# Side-chain preferences of a minibinder against a Cro/Cl family regulator

A helical tryptophan is the most distinctive residue of the site on this target, a bacterial transcriptional regulator of the Cro/Cl family. A 94-residue minibinder meets the site with two helices, a strand and a loop. All structures and binding effects described here are predictions, and none has been measured.

Target sequence: MIKIHLRELMWEKNISAVQIQKETGIHATTVSRIINGKQQNLGLETLDKLCTVLDCKIQDLITYERVNK

Starting binder sequence: DEFGRTFIDPYGNIVRVEPDGDYFRISGRAVILGVPIEPTHLLPKKHKNKLRVVIDYIFFEFQALAEEAKTMSLSEALKEFRENAESYQEFLRQ

In silico complex, binder last:
């Protein structure tokens, strides 16, 4: 299962959703869905913008966790 | 002053922060399509340095709700808003 850790990174780094929107230009509804784990699709440009504003590596933002079932 | 602080965004939405035992009680208020929306979150005082992150999340979720209401019924958008709020409250308990 692929997990997106945007909410956790924002928490750790004290970065607000308003700052994410302002610096990335990503629509508010999309940012909200990503934070709340409801976004189904993320383009490479979006991932790039998020890593840039969070100053993180892609492996910090998304992880693959094998589900044993 | 960390007691009784009130925050207002550019749209006139309000968040108020009050101490409540071992927590900060963070209460929002928005009016969206004529409906008052008043979420409440409890933030453990050990996470005082995250207070602005939580306040901004509430304001941001108000913006997202207003945008969602343009493309779905307000009732459906509110259901998602409340689900997000519940998930976020669980996240804050860590």

Mutations are always in the binder. Each variant is built on and compared with the template, the best design up to that point.

## Around target Trp11

V53I, in the binder's first helix, is predicted to be neutral. Val53 contacts target Asn14, while the larger isoleucine also reaches Trp11, Ile15 and Ser16, and binder Asp56 gains contact with target Val18. The wider coverage brings no clear advantage, and the template is unchanged.

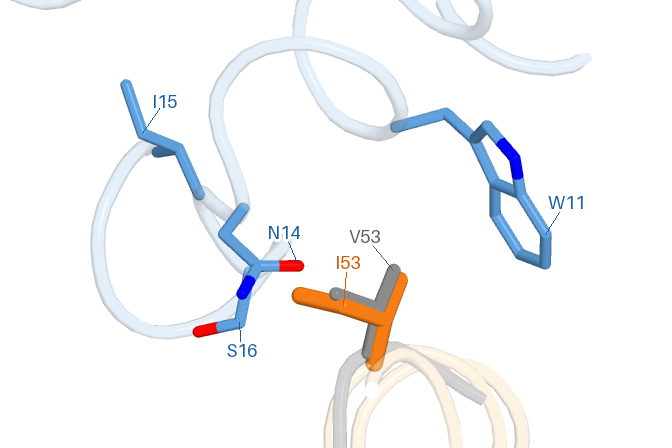
V53I with target Trp11, Asn14, Ile15 and Ser16; in close-ups the old side chain is gray, the new one orange and the target's residues blue. These views use one predicted model apiece and draw its polar contacts as dashes; the text counts only contacts that most of the models share.

F91Y, in the second helix, is strongly disfavored by the calculation. Both rings lie against target Arg7, Glu8 and Trp11, although binder Val54 loses its Trp11 contact in the variant. The added hydroxyl may crowd the site or be shielded from water without finding a partner. Phe91 stays.

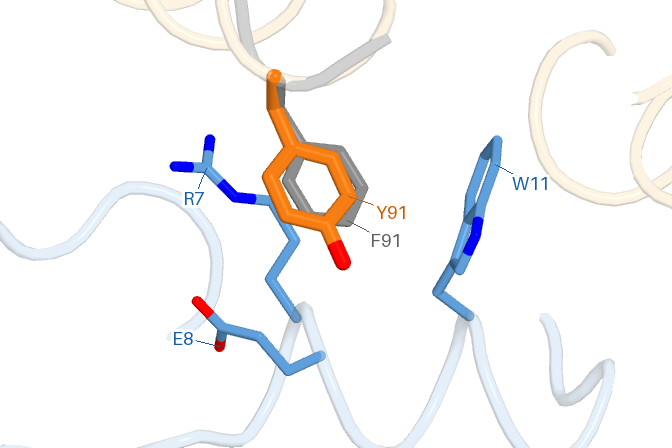
F91Y with target Arg7, Glu8 and Trp11.

## From target Ala28 to Lys38

With Q63F, predicted affinity increases. Gln63, in the first helix, only grazes target Gln21, whereas phenylalanine rests against target Ala28. Covering the alanine's methyl group with a ring plausibly adds hydrophobic contact. This variant becomes the template.

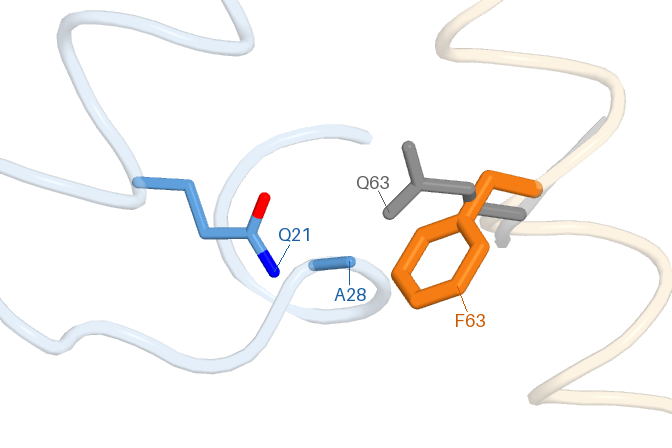
Q63F with target Gln21 and Ala28.

N84F ranks worse and is dropped. Asn84, in the second helix, contacts target Asn36 and hydrogen-bonds to target Lys38. Phenylalanine touches both but cannot make that bond, and binder Asp56 loses contact with target Ser16. A bulky ring may fit poorly between these polar residues.

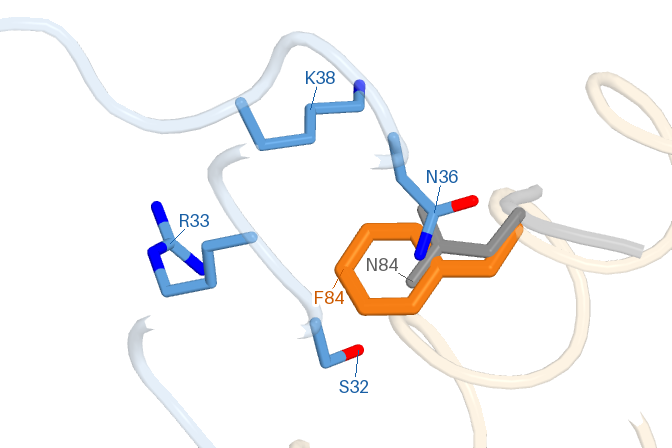
N84F with target Ser32, Arg33, Asn36 and Lys38.

## Contacts from both binder helices

Together, E61L and F91L are far inferior by the score. In the template, Glu61 of the first helix hydrogen-bonds to target Ser32, and Phe91 covers target Arg7, Glu8 and Trp11. The variant cannot be placed reliably on the target, so its contacts are unknown. Losing the polar group, the ring or both could be responsible, and neither mutation is kept.

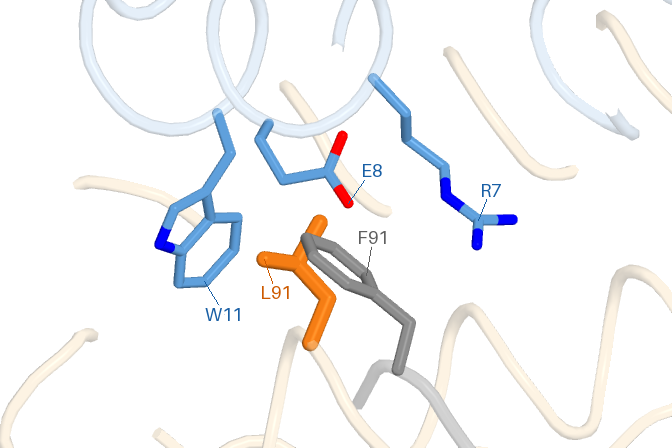
F91L with target Arg7, Glu8 and Trp11.

Combining F63K with F91Y is predicted to be highly deleterious. Lys63 retains contact with target Ala28 and adds a hydrogen bond to Gln21, while Tyr91 touches the same residues as Phe91. Binder Val54 again loses target Trp11, and binder Asn84 loses its bond to target Lys38. Because F91Y alone carries a large penalty, it probably explains much of this one, leaving the lysine's effect unresolved. The template stands.

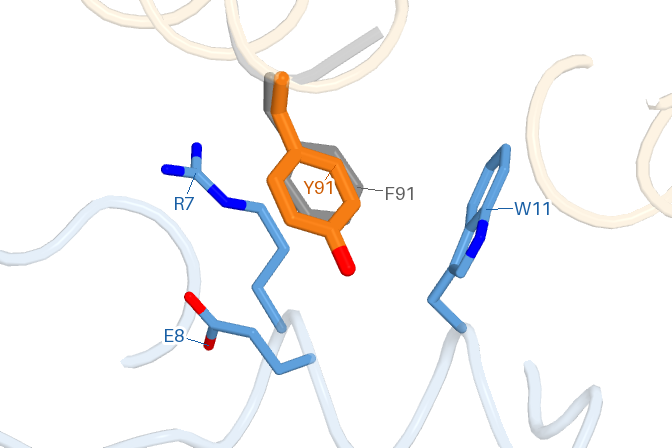
F91Y, from the double variant, with target Arg7, Glu8 and Trp11.

Y57F leaves the ranking about the same. Tyr57, in the first helix, hydrogen-bonds to target Asn36; without the hydroxyl, the ring makes only marginal contact with Ile35 and Asn36. That bond appears to contribute little net benefit, perhaps because water serves either partner equally well. Tyr57 is retained.

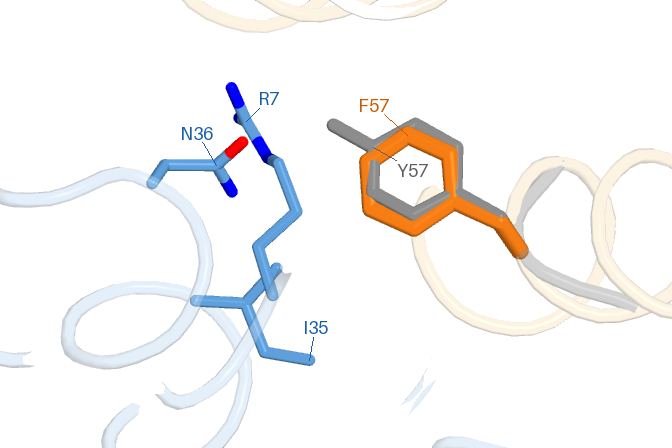
Y57F with target Arg7, Ile35 and Asn36.

## The target loop at Asn14

The pair S27T and V53I is favored by the calculation. Position 27, in the binder's third strand, has no persistent target contact as either serine or threonine. Ile53 keeps the valine's contact with target Asn14 and adds Trp11. Threonine generally suits strands and might steady the binder, but S27T is not tested alone and V53I was neutral on the earlier template, so neither can take the credit. Both enter the template.

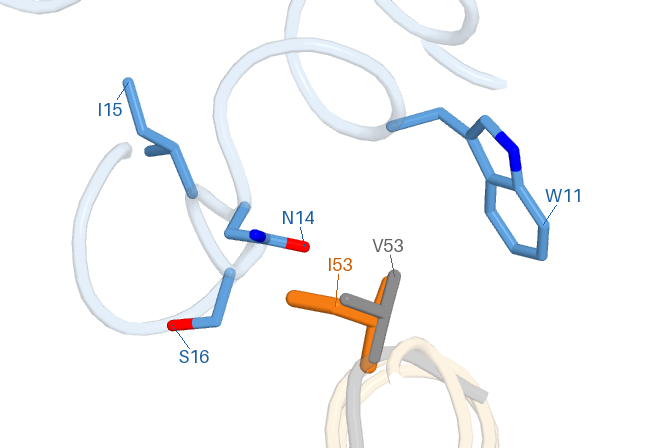
V53I, from the double variant, with target Trp11, Asn14, Ile15 and Ser16.

Predicted affinity changes little with I53M. Methionine extends the isoleucine's contacts with target Trp11 and Asn14 to Met10 and Ile15, while binder Asp56 loses target Ser16. The longer reach may be offset by that loss or by the cost of ordering a flexible chain. Ile53 stays.

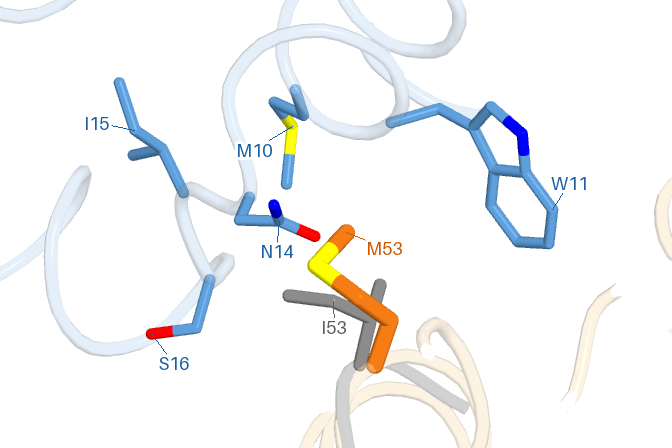
I53M with target Met10, Trp11, Asn14, Ile15 and Ser16.

K50E is inferior by the score. Lys50, in the first helix, lies along target Trp11 and hydrogen-bonds to its backbone and to Asn14. Glutamate still touches Trp11 but makes neither bond, and gains elsewhere (binder Leu43 with target Trp11, binder Tyr57 with target Asn36) do not compensate. A carboxylate cannot donate to a backbone carbonyl and may also be repelled by target Glu12. The template keeps Lys50.

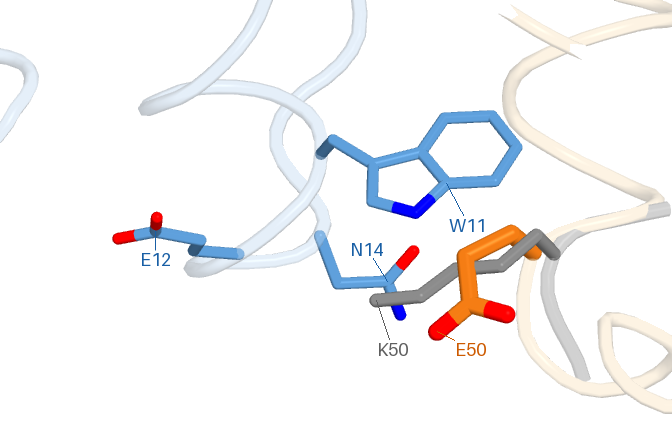
K50E with target Trp11, Glu12 and Asn14.

## The patch between target Ala17 and Ser32

Predicted affinity decreases with F60E, which is not carried forward. Phe60, in the first helix, spans target Ala17, Val18, Gln21, Ala28, Val31 and Ser32; glutamate reaches only the alanines. Binder Asp56 gains a hydrogen bond to target Ser16 and contact with Val18, and binder Tyr57 gains contact with target Asn36. Meanwhile, binder Lys50 loses its bond to target Asn14, and binder Val54 loses target Trp11. Placing a charge against this largely nonpolar patch is the likely cost.

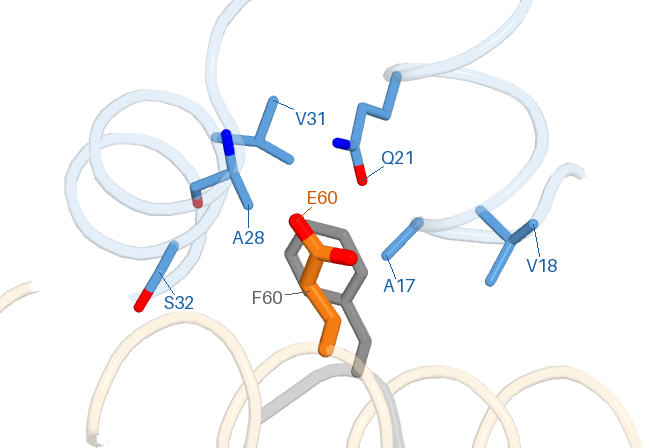
F60E with target Ala17, Val18, Gln21, Ala28, Val31 and Ser32.

F60L is predicted to be beneficial. Leucine gives up target Val18 and Gln21 but holds Ala17, Ala28, Val31 and Ser32. Binder Asp56, Lys50 and Val54 gain and lose the same contacts as in F60E, so those shifts alone cannot explain the improvement. Binder Leu43 also gains target Trp11, and binder Glu68 loses target Thr29. The comparison suggests that the patch prefers a nonpolar side chain, with leucine fitting more comfortably than a rigid ring. This variant becomes the template.

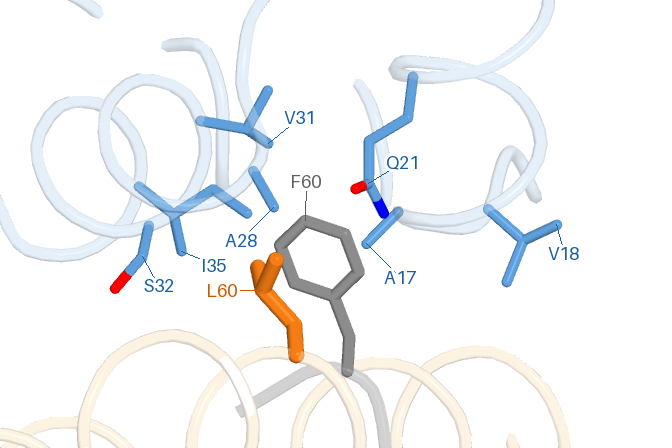
F60L with target Ala17, Val18, Gln21, Ala28, Val31, Ser32 and Ile35.

## The flanks of target Trp11

The calculation is indifferent to V54I. Val54, in the first helix, now only brushes target Trp11. Isoleucine restores that contact, but neighboring binder Ile53 loses target Ile15. The two changes may cancel, and Val54 is kept.

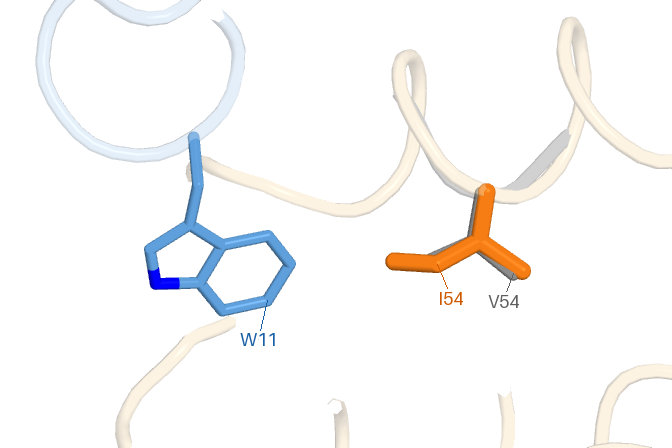
V54I with target Trp11.

L92M, near the binder's C-terminus, ranks about level with the template. Methionine lies against target Trp11 as leucine does; binder Val54 regains Trp11, while binder Ile53 loses target Ile15. Either hydrophobic chain seems adequate here, and Leu92 remains.

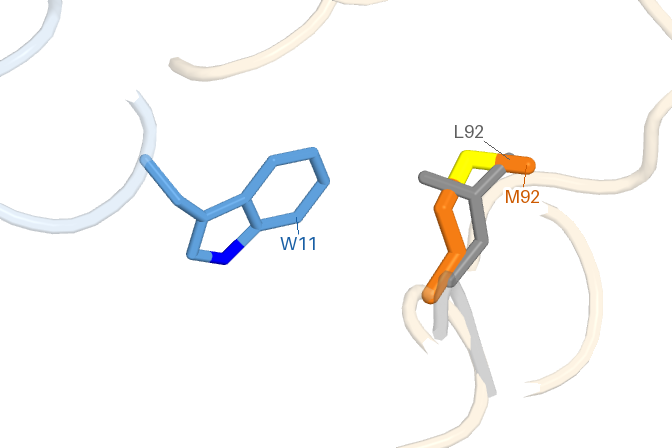
L92M with target Trp11.

## Target Arg7 and Lys38

N84I is predicted to be neutral and is not adopted. Isoleucine contacts target Asn36 and Lys38, but the asparagine's hydrogen bond to Lys38 disappears, as does the salt bridge from binder Glu83 to that lysine. Since isoleucine is tolerated without the hydrogen bond, the earlier N84F penalty more probably reflects the ring's size or shape.

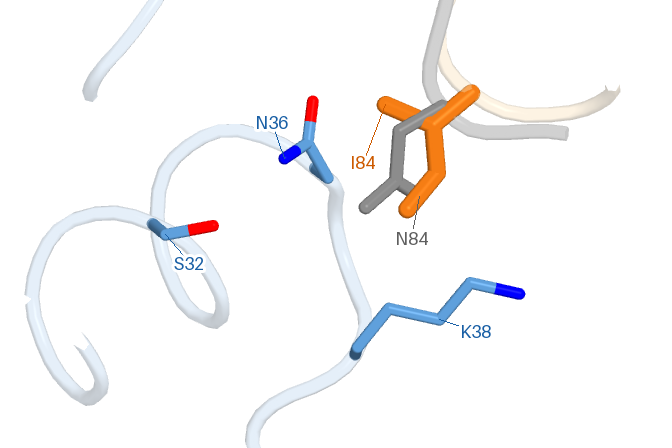
N84I with target Ser32, Asn36 and Lys38.

Y88G is neither superior nor inferior by the score. Tyr88, in the second helix, rests against target Arg7, which glycine scarcely reaches. New hydrogen bonds, from binder Tyr57 to target Arg7 and a backbone bond between binder Asn49 and target Asn14, may make up for the missing ring. The template keeps Tyr88.

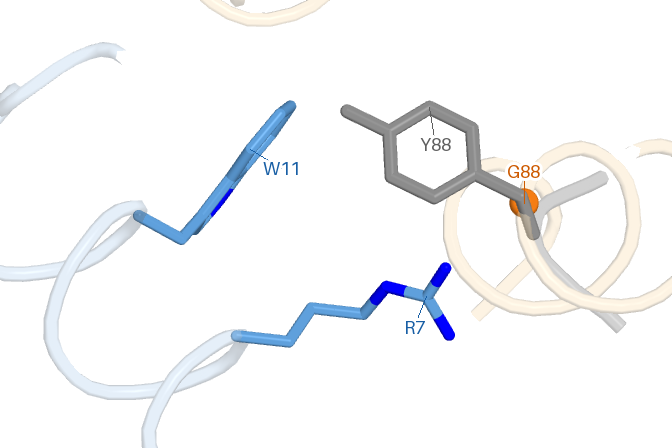
Y88G with target Arg7 and Trp11.

E83G has little effect on predicted affinity. Glu83, also in the second helix, forms a salt bridge with target Lys38, whereas glycine has no lasting target contact. Ion pairs open to water often contribute little, which may apply here. Glu83 is retained.

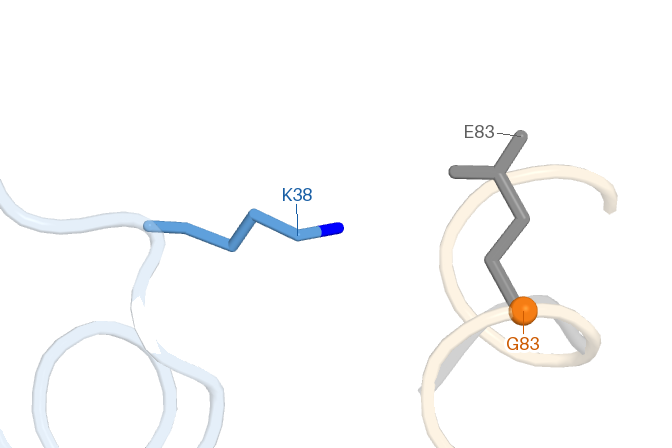
E83G with target Lys38.

## The resulting interface

The best design overall carries S27T, V53I, F60L and Q63F. It ranks far better than the starting binder, and its interface is predicted with confidence.

Final binder sequence: DEFGRTFIDPYGNIVRVEPDGDYFRITGRAVILGVPIEPTHLLPKKHKNKLRIVIDYIFLEFFALAEEAKTMSLSEALKEFRENAESYQEFLRQ

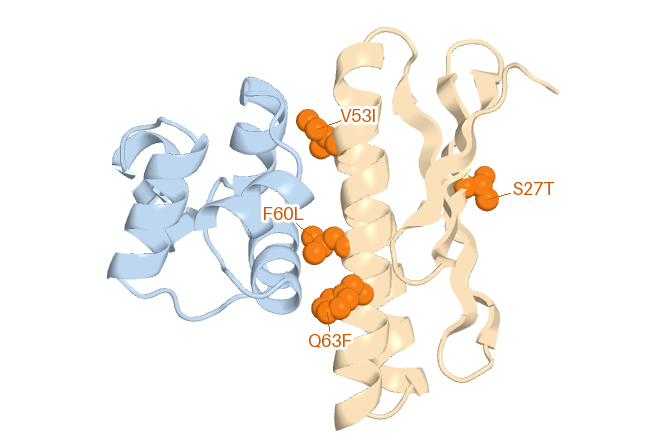
The whole final complex, with the target pale blue, the binder pale orange and side chains that differ from the start as orange spheres.

The predictions favor enclosing target Trp11, chiefly with hydrophobic side chains. Binder position 91 prefers phenylalanine, and every variant replacing it ranks far worse, including tyrosine alone. Lys50 supplies a hydrogen bond to the Trp11 backbone, and glutamate should be avoided there. Positions 53, 54 and 92 accept the similar nonpolar residues tried, although added contact alone brings no clear gain.

At the patch formed by target Ala17, Ala28, Val31 and Ser32, the calculation favors leucine at binder position 60 over phenylalanine, and phenylalanine over glutamate. Beside it, Phe63 is preferred to glutamine against target Ala28. Binder Glu61 hydrogen-bonds to target Ser32 and Asn36 in the final model, though its individual importance is unresolved.

The polar rim at target Arg7, Asn36 and Lys38 is more permissive. The binder's Tyr57 hydroxyl, Tyr88 ring and Glu83 salt bridge can each be removed with little predicted effect. Position 84 accepts asparagine or isoleucine, but the predictions advise against a bulky phenylalanine there.